Engineer: The target is the protein component of ribonuclease P from Verrucomicrobiaceae: MRLPAARRLRSSSEFARVRAEGTSVSGKFVIVNALRHPDGGLWRSGVITSRKVGGAVQRNLARRRLREIIRQSAIQDGVWVVTVARWRILEASYEELKQDWMRAARRARILQQEAAVPGTP

The starting binder is an antibody Fv, numbered sequentially along each chain: VH: EVQLVESGGDLVKPGGSLKLSCAASGFTFSAGSMSWVRQTPDKRLEWVATIFLVYNVSYYPDSVKGRFTISRDNAKNTLYLQMSSLKSEDSAMYYCARKNSSYDGELHYWGQGTLVTVSA VL: DIVMTQSPSSLTVTAGEKVTMSCTSSQSLADEYDPDYYITWYQQKPGQPPKVLIYWNTKRDSGVPDRFTGSGSGTDFTLTISSVQAEDLAVYYCQNDDVGRLTFGGGTKLELK

Structure prediction before any mutation:
């Protein structure tokens, strides 16, 4: 399943801006780069595979798994996210990769907050 | 708590075949990678094979490609190295090794090795 | 194929001396998107398998003394022992991991005088 076009970063300049101006959080399998735009808008994401990830088959599989994780996530609007796949991603199960990405995304503070517990003062 | 125990090393004649085993405990073969690395009599370390467990993809150096096959049996938690067309330069201590499952791990877990001698 | 060339092949030093050994790759290991170098340094004592000292070029493995330091970039990587102890008598190997293709240096044998 693919992200809608409105949710995808498209140009090399957009990717470069996120990486240059955004916050970077490194995980075991990924590096999450996030840029908040003051003008708001829909969240958008892109995936980069390091050449160290391997051949085209391995890189395409890594991108597919990351896009699915990102599609299921609750990213805040107004954020542009670039996810770099590190070569160790080939060692990750889907669940390990999801947990690593989610942990990095929480540390980058780009996920929507959980609803408040009822009855909290 | 991770343990790797190699077995199956033997004395074989040139052209012979041998299958090494690596019994693993303290983790499952659901993720990560494992490698076979050999140490020759002159103490050089030589990589022999790697398998990526999730994608079931294997890599070999040219020196053994076509002669050696890495494989595993998930039910037995065991890694294998099938060796054929053995040559005297394949004589070595054969180790299996696994990367630490932590964020930063490399080949942190090594077995004790199993000795392969190829001699006429 | 990436070749890792390690030097010197042996060192003889007095306890307490600083020791430096190098590992050079045949091509740059830099990556545009991943800033980490996947260089590992091993220590091997007689009759034992290799033991990780340093991973990802600069990170000490658990329990490794502060006297061991890894550094370098591009093609040139260094292991430094700031004050050699008697227990450091071993052979040291560098290793690069190129997507599961492992390449070892030839080793540096450390001896105490």
């Amino acid at each position: 399943m693919r992200l809608p076009a409105a949710r995808r970063l498209r140009s090399s300049s957009e990717f470069a801006r996120v990486r240059a101006e955004g916050t970077s959080v490194s995980g075991k399998f990924v590096i999450v780069n996030a840029l908040r735009h003051p003008d708001g808008g829909l969240w958008r994401s892109g995936v980069i595979t390091s050449r160290k990830v391997g051949g085209a088959v391995q890189r395409n599989l890594a991108r597919r798994r990351l896009r699915e994780i990102i599609r299921q996530s609750a990213i805040q609007d107004g954020v542009w996210v670039v996810t770099v796949a590190r070569w160790r991603i080939l060692e990750a199960s889907y669940e390990e990769l999801k947990q690593d990405w989610m942990r990095a995304a929480r540390r980058a503070r780009i996920l929507q907050q959980e609803a408040a517990v009822p009855g909290t003062p | 708590e991770v343990q790797l125990v190699e077995s199956g090393g033997d004395l074989v004649k040139p052209g012979g075949s041998l299958k090494l085993s690596c019994a693993a405990s303290g983790f499952t073969f659901s993720a990560g990678s494992m490698s076979w690395v050999r140490q020759t009599p002159d103490k050089r370390l030589e990589w022999v094979a790697t398998i990526f467990l999730v994608y079931n993809v294997s890599y070999y150096p040219d020196s053994v490609k076509g002669r050696f096959t890495i494989s595993r049996d998930n039910a037995k938690n065991t890694l294998y190295l099938q060796m054929s067309s053995l040559k005297s330069e394949d004589s070595a201590m054969y180790y299996c090794a696994r990367k630490n499952s932590s964020y930063d791990g490399e080949l942190h877990y090594w077995g004790q090795g199993t000795l392969v001698t190829v001699s006429a | 194929d990436i070749v890792m060339t390690q030097s010197p092949s042996s060192l003889t030093v007095t306890a307490g001396e600083k020791v430096t050994m190098s590992c050079t790759s045949s091509q740059s290991l830099a990556d545009e998107y991943d800033p980490d170098y996947y260089i590992t340094w091993y220590q091997q004592k007689p009759g034992q398998p290799p033991k990780v000292l340093i991973y990802w070029n600069t990170k000490r493995d658990s329990g490794v003394p502060d006297r061991f330091t890894g550094s370098g970039s591009g093609t040139d990587f260094t292991l430094t022992i700031s004050s050699v102890q008697a227990e450091d008598l071993a052979v040291y190997y560098c290793q690069n991991d190129d997507v599961g293709r492992l390449t070892f240096g030839g080793g540096t044998k450390l001896e105490l005088k």

Where does it sit?

Analyst: Its heavy-chain loops meet the target's helical stretch from Trp87 to Glu91, along with Leu61 and Arg65. Its light-chain loops face the target's basic Arg19, Lys52 and Arg86, and also touch Trp87. Every structure and binding effect discussed here is computed, not measured.

Engineer: What does heavy-chain G32K do?

Analyst: The calculation strongly disfavors it. Gly32, in CDR-H1, forms a backbone-to-backbone hydrogen bond with the target's Glu91. With lysine, no reliable pose emerges. Its charge might seem to suit Glu91, but such a close approach may leave no room for a long side chain.

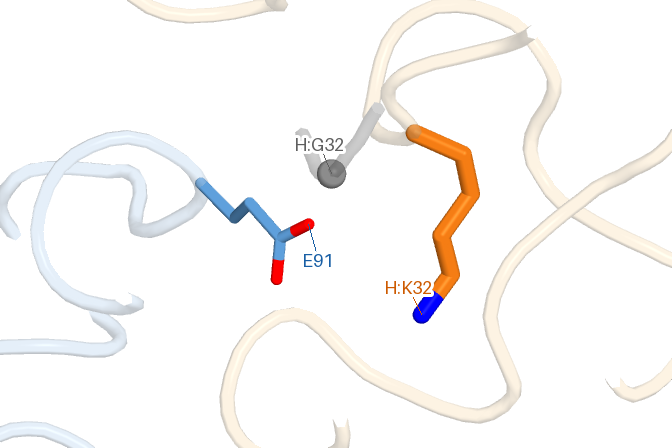
Heavy-chain G32K is overlaid on the earlier pose near target Glu91, with the old side chain gray, the new one orange and target residues blue. The close-ups each come from a single predicted structure, whose polar contacts are dashed; some don't hold up in repeat predictions, and the text doesn't count them.

Engineer: And light-chain V99A?

Analyst: This change is favored and becomes the baseline. In CDR-L3, valine rests against the target's Lys52 and Val53, whereas alanine lies against Trp87. Light-chain Asp34 also reaches target Ile31, while light-chain Asp31 loses its hydrogen bond to target Ser50. The smaller side chain may let the loop settle closer to the tryptophan.

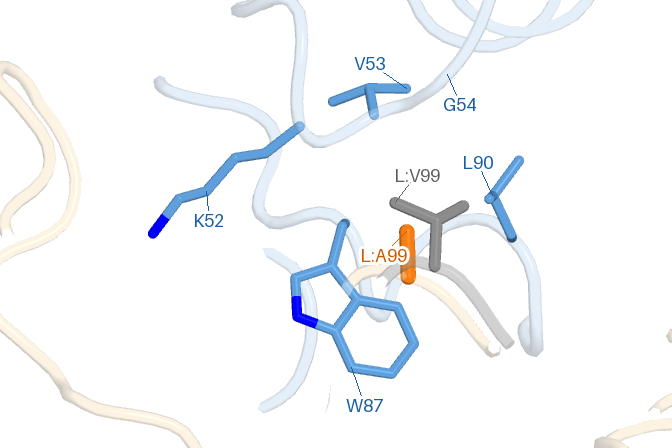
Light-chain V99A is shown with target Lys52, Val53 and Trp87.

Engineer: What about heavy-chain Y55S, K99Y and S101E together?

Analyst: The calculation disfavors that variant. In CDR-H2, Tyr55 covers the target's Leu61 and Leu90 and hydrogen-bonds to Arg65; serine only grazes the surface. In CDR-H3, replacing Lys99 removes a salt bridge to target Glu91. Glu101 pairs with target Arg88 but also sits near the like-charged Glu91. Any of these changes could be responsible.

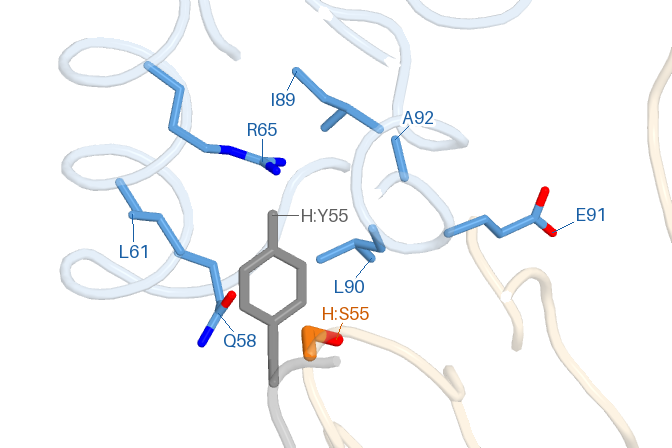
Heavy-chain Y55S is shown with target Leu61, Arg65 and Leu90.

Engineer: How do heavy-chain S102K and Y103H fare with light-chain D36S?

Analyst: They are heavily disfavored. The CDR-H3 positions only brush the target before and after, mainly at Lys28. In CDR-L1, Asp36 trades its salt bridge with target Arg86 for serine's hydrogen bonds to Arg86 and Lys52. Removing an acid and adding a lysine plausibly suits this basic surface poorly, though the effects cannot be separated.

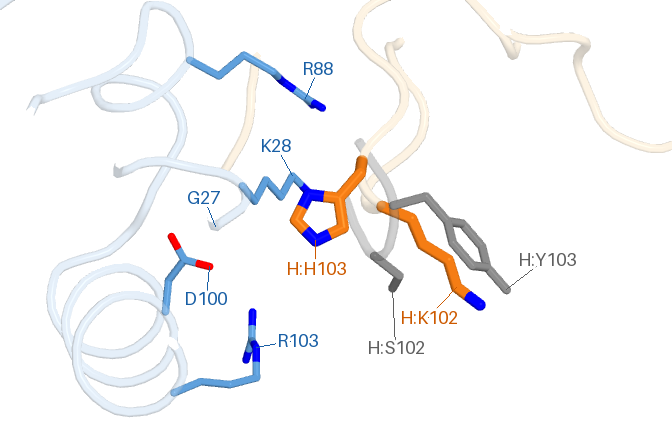
Heavy-chain S102K and Y103H are shown near target Lys28 and Arg88.

Engineer: What happens with heavy-chain D104Y?

Analyst: The calculation is indifferent, so the baseline stays. Asp104 in CDR-H3 leans on the target's Lys28, while tyrosine just skims Arg88. Hydrogen bonds appear elsewhere, including one from heavy-chain Tyr59 to target Gln58, without a net benefit. The aspartate seems dispensable here.

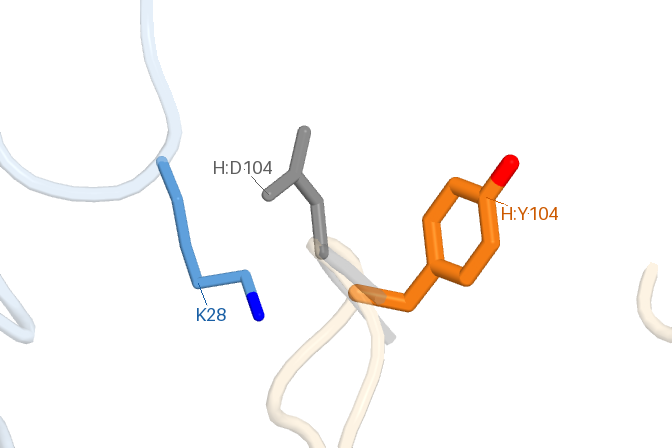
Heavy-chain D104Y is shown beside target Lys28.

Engineer: Suppose heavy-chain V54T and Y55M come with light-chain A99Y?

Analyst: That combination is disfavored. Thr54 engages more than valine does, hydrogen-bonding to the target's Glu91 backbone and touching Ala92. Met55 still covers target Leu61 and Leu90, but lacks tyrosine's hydroxyl and its bond to Arg65. Light-chain Tyr99 extends beyond target Trp87 to Lys52 and Val53. The lost bond or the added bulk may be the cost, but neither is isolated.

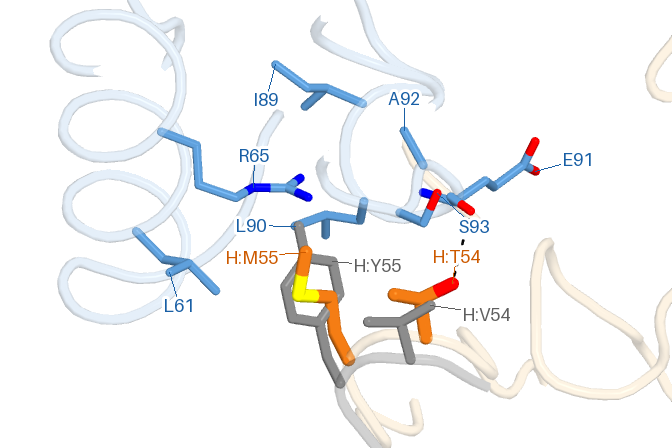
Heavy-chain V54T and Y55M are shown with target Leu61, Arg65, Leu90, Glu91 and Ala92.

Engineer: And heavy-chain Y59Q?

Analyst: It comes out about level and is not kept. Tyr59, beside the other CDR-H2 positions, has no lasting target contact, and glutamine only just reaches the target's Gln58. That fits a position on the rim of the interface.

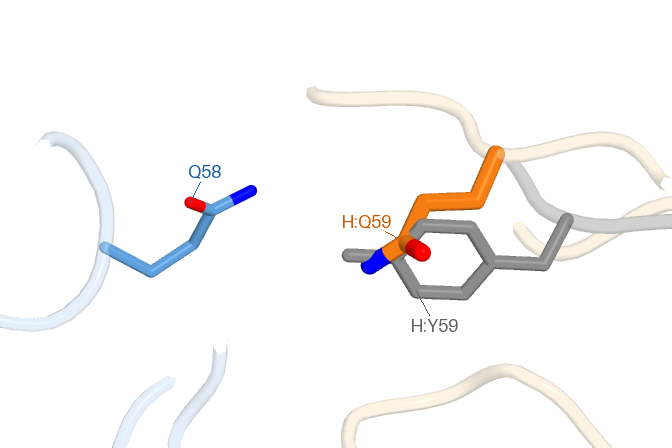
Heavy-chain Y59Q is shown near target Gln58.

Engineer: What of heavy-chain S101R and S102N with light-chain A30L?

Analyst: The calculation favors this variant, and all three changes enter the baseline. Ser101 has a backbone hydrogen bond with the target's Lys28. Arginine instead forms salt bridges with target Glu91 and Glu96 and bonds to the Glu91 backbone. Asn102 remains at the fringe of Lys28, and Leu30 in CDR-L1 gives up alanine's faint touch on target Lys52. Matching an acidic patch is an appealing explanation, but arginine cannot take sole credit.

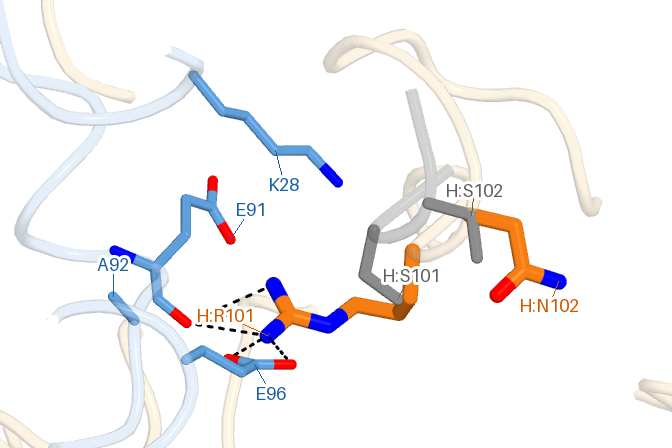
Heavy-chain S101R and S102N are shown with target Lys28, Glu91 and Glu96.

Engineer: How does heavy-chain Y55W compare?

Analyst: Tryptophan is disfavored. It keeps tyrosine's packing on the target's Gln58, Leu61, Arg65 and Leu90, adds Ala62 and Ile89, and swaps the Arg65 hydrogen bond for bonds to the Ile89 and Leu90 backbone. Elsewhere, heavy-chain Tyr103 loses its bond to target Lys28, and light-chain Tyr33 leaves target Ser50. The larger ring may fit locally at the expense of other loops.

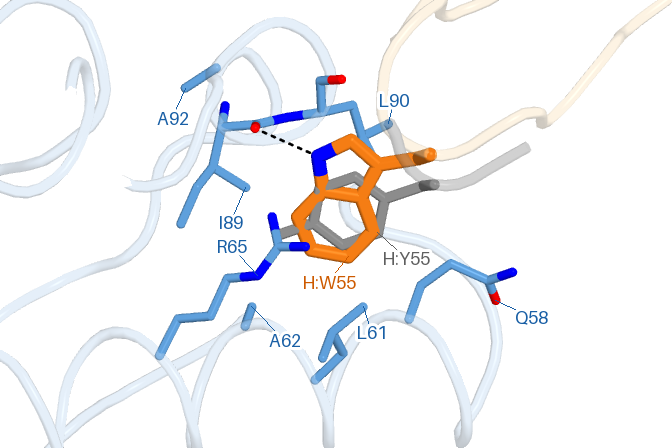
Heavy-chain Y55W is shown with target Gln58, Leu61, Arg65, Ile89 and Leu90.

Engineer: What about light-chain D61A?

Analyst: The result is neutral, leaving the baseline as it is. Neither aspartate nor alanine at this CDR-L2 position holds a contact with the target, so this charge probably lies too far away to matter.

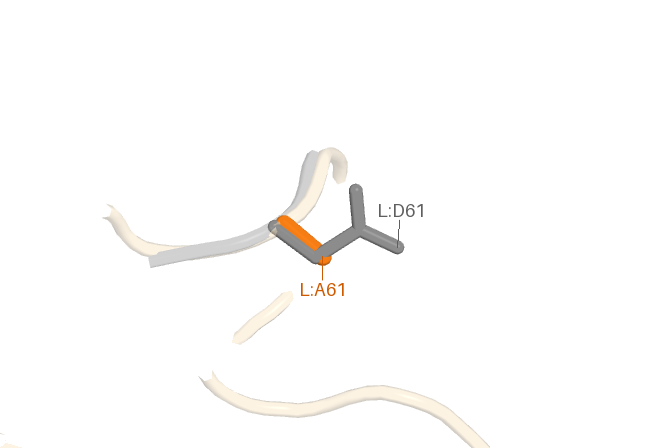
Light-chain D61A is shown with no target residue close enough to draw.

Engineer: And light-chain Y38H?

Analyst: The calculation disfavors histidine. Tyr38 in CDR-L1 hydrogen-bonds to the target's Arg86 and lies against Trp87 and Arg88. Histidine touches Lys52 and bonds to Trp87, but loses both arginines, and heavy-chain Phe52 also slips off Trp87. Tyrosine's longer reach seems better suited to spanning this stretch.

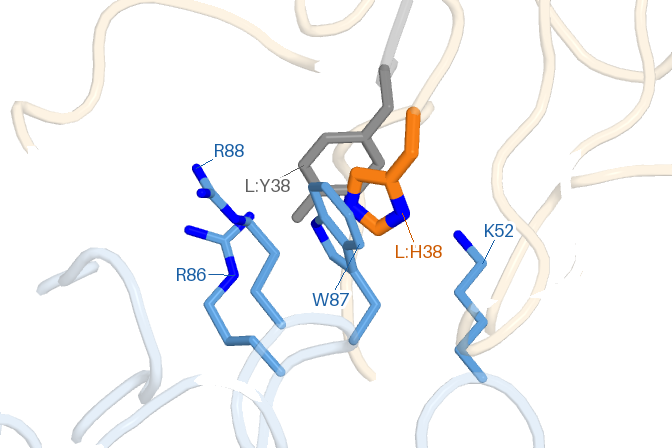
Light-chain Y38H is shown with target Lys52, Arg86, Trp87 and Arg88.

Engineer: What does heavy-chain E106G do?

Analyst: Glycine is favored, giving a new baseline. Neither residue at this CDR-H3 position has a stable target contact, so the effect looks indirect. Heavy-chain Tyr103 moves its backbone hydrogen bond from target Lys28 to Arg88, and light-chain Asp31 gains a salt bridge with target Lys52. Heavy-chain Arg101, however, loses its bridge to Glu91. Added flexibility may let the loop reseat.

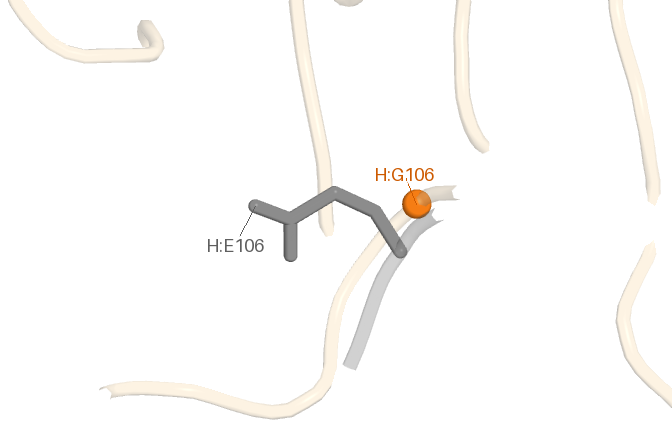
Heavy-chain E106G is shown with no target residue near enough to appear.

Engineer: How about heavy-chain R101Y with light-chain Y33Q and A99M?

Analyst: That set is disfavored by a wide margin. Arg101 has no firm contact in this baseline, and tyrosine merely brushes target Lys28. In CDR-L1, Tyr33 lies across the target's Arg19, Ile48 and Val84; glutamine bonds to Arg19 and touches Ile48 and Ser50, but leaves Val84. Met99 shifts from target Trp87 toward Val53 and Gly54, and the salt bridge from light-chain Asp31 to Lys52 disappears. Poorer hydrophobic packing may contribute, though the blame cannot be divided.

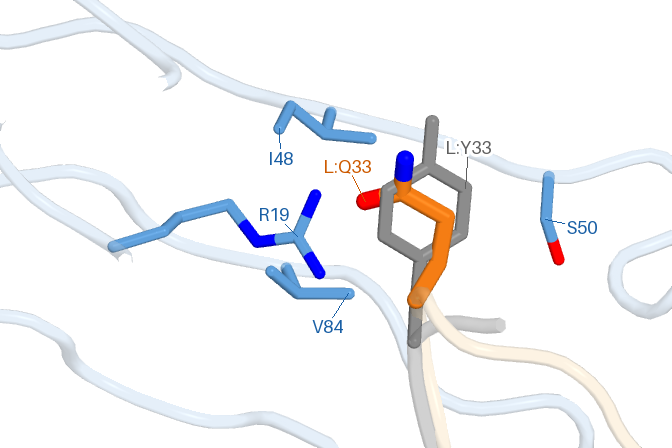
Light-chain Y33Q is shown with target Arg19, Ile48, Ser50 and Val84.

Engineer: And light-chain G100S?

Analyst: Serine is disfavored by the calculation. Gly100 in CDR-L3 hardly meets the target's Trp87. Serine hydrogen-bonds to the target's Val53 backbone, but the pose shifts: heavy-chain Phe52 leaves Trp87, and heavy-chain Ser33 loses its backbone bond to Glu91. Glycine may permit a loop shape that suits the whole interface.

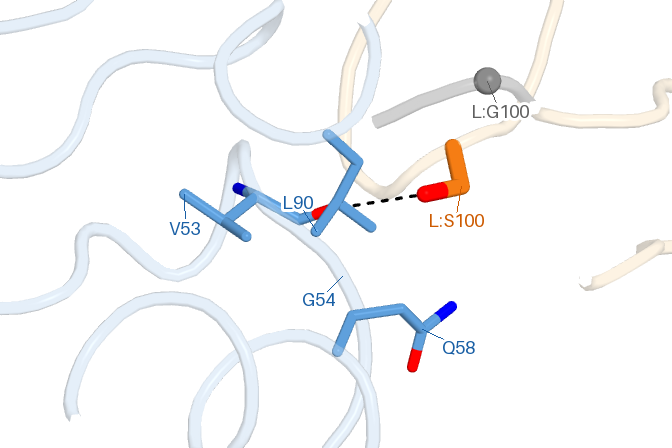
Light-chain G100S is shown near target Val53 and Gly54, with the old binder laid onto the new pose.

Engineer: Which design comes out best overall?

Analyst: The one carrying light-chain A30L and V99A with heavy-chain S101R, S102N and E106G. The calculation favors it greatly over the start, and its predicted interface is confident.

Its sequence is: VH: EVQLVESGGDLVKPGGSLKLSCAASGFTFSAGSMSWVRQTPDKRLEWVATIFLVYNVSYYPDSVKGRFTISRDNAKNTLYLQMSSLKSEDSAMYYCARKNRNYDGGLHYWGQGTLVTVSA VL: DIVMTQSPSSLTVTAGEKVTMSCTSSQSLLDEYDPDYYITWYQQKPGQPPKVLIYWNTKRDSGVPDRFTGSGSGTDFTLTISSVQAEDLAVYYCQNDDAGRLTFGGGTKLELK

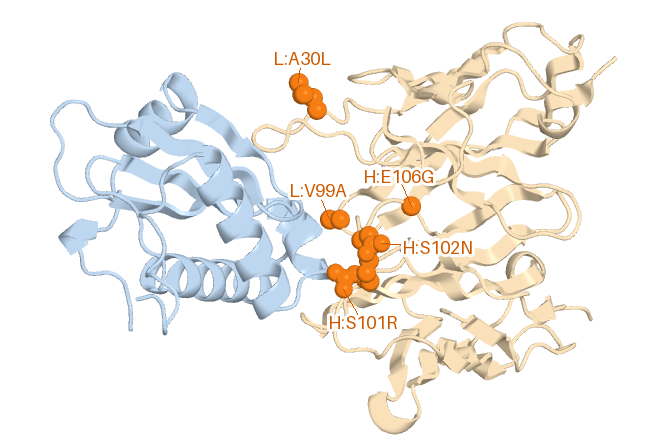
The final complex shows the target in pale blue, the binder in pale orange and the changed side chains as orange spheres.

Engineer: So what does this target want from a binder?

Analyst: The predictions favor a close approach to the target's Glu91, with heavy-chain Gly32 and Ser33 supplying hydrogen bonds and Lys99 a salt bridge. They favor aromatic cover on the hydrophobic patches: heavy-chain Phe52 on Trp87 and Leu90, heavy-chain Tyr55 on Leu61 and Leu90, light-chain Tyr33 on Ile48 and Val84, and light-chain Tyr38 along Arg86 to Arg88. Acids meet the basic face, with light-chain Asp31 and Asp98 at Lys52, and Asp34 and Asp36 at Arg86, although the evidence for individual acids is indirect.

Small residues are favored at light-chain 99 and 100 and heavy-chain 106. The changes to avoid are lysine at heavy-chain 32, tryptophan at heavy-chain 55, histidine at light-chain 38 and serine at light-chain 100. A new local contact is not enough to improve predicted binding if the rest of the interface gives way.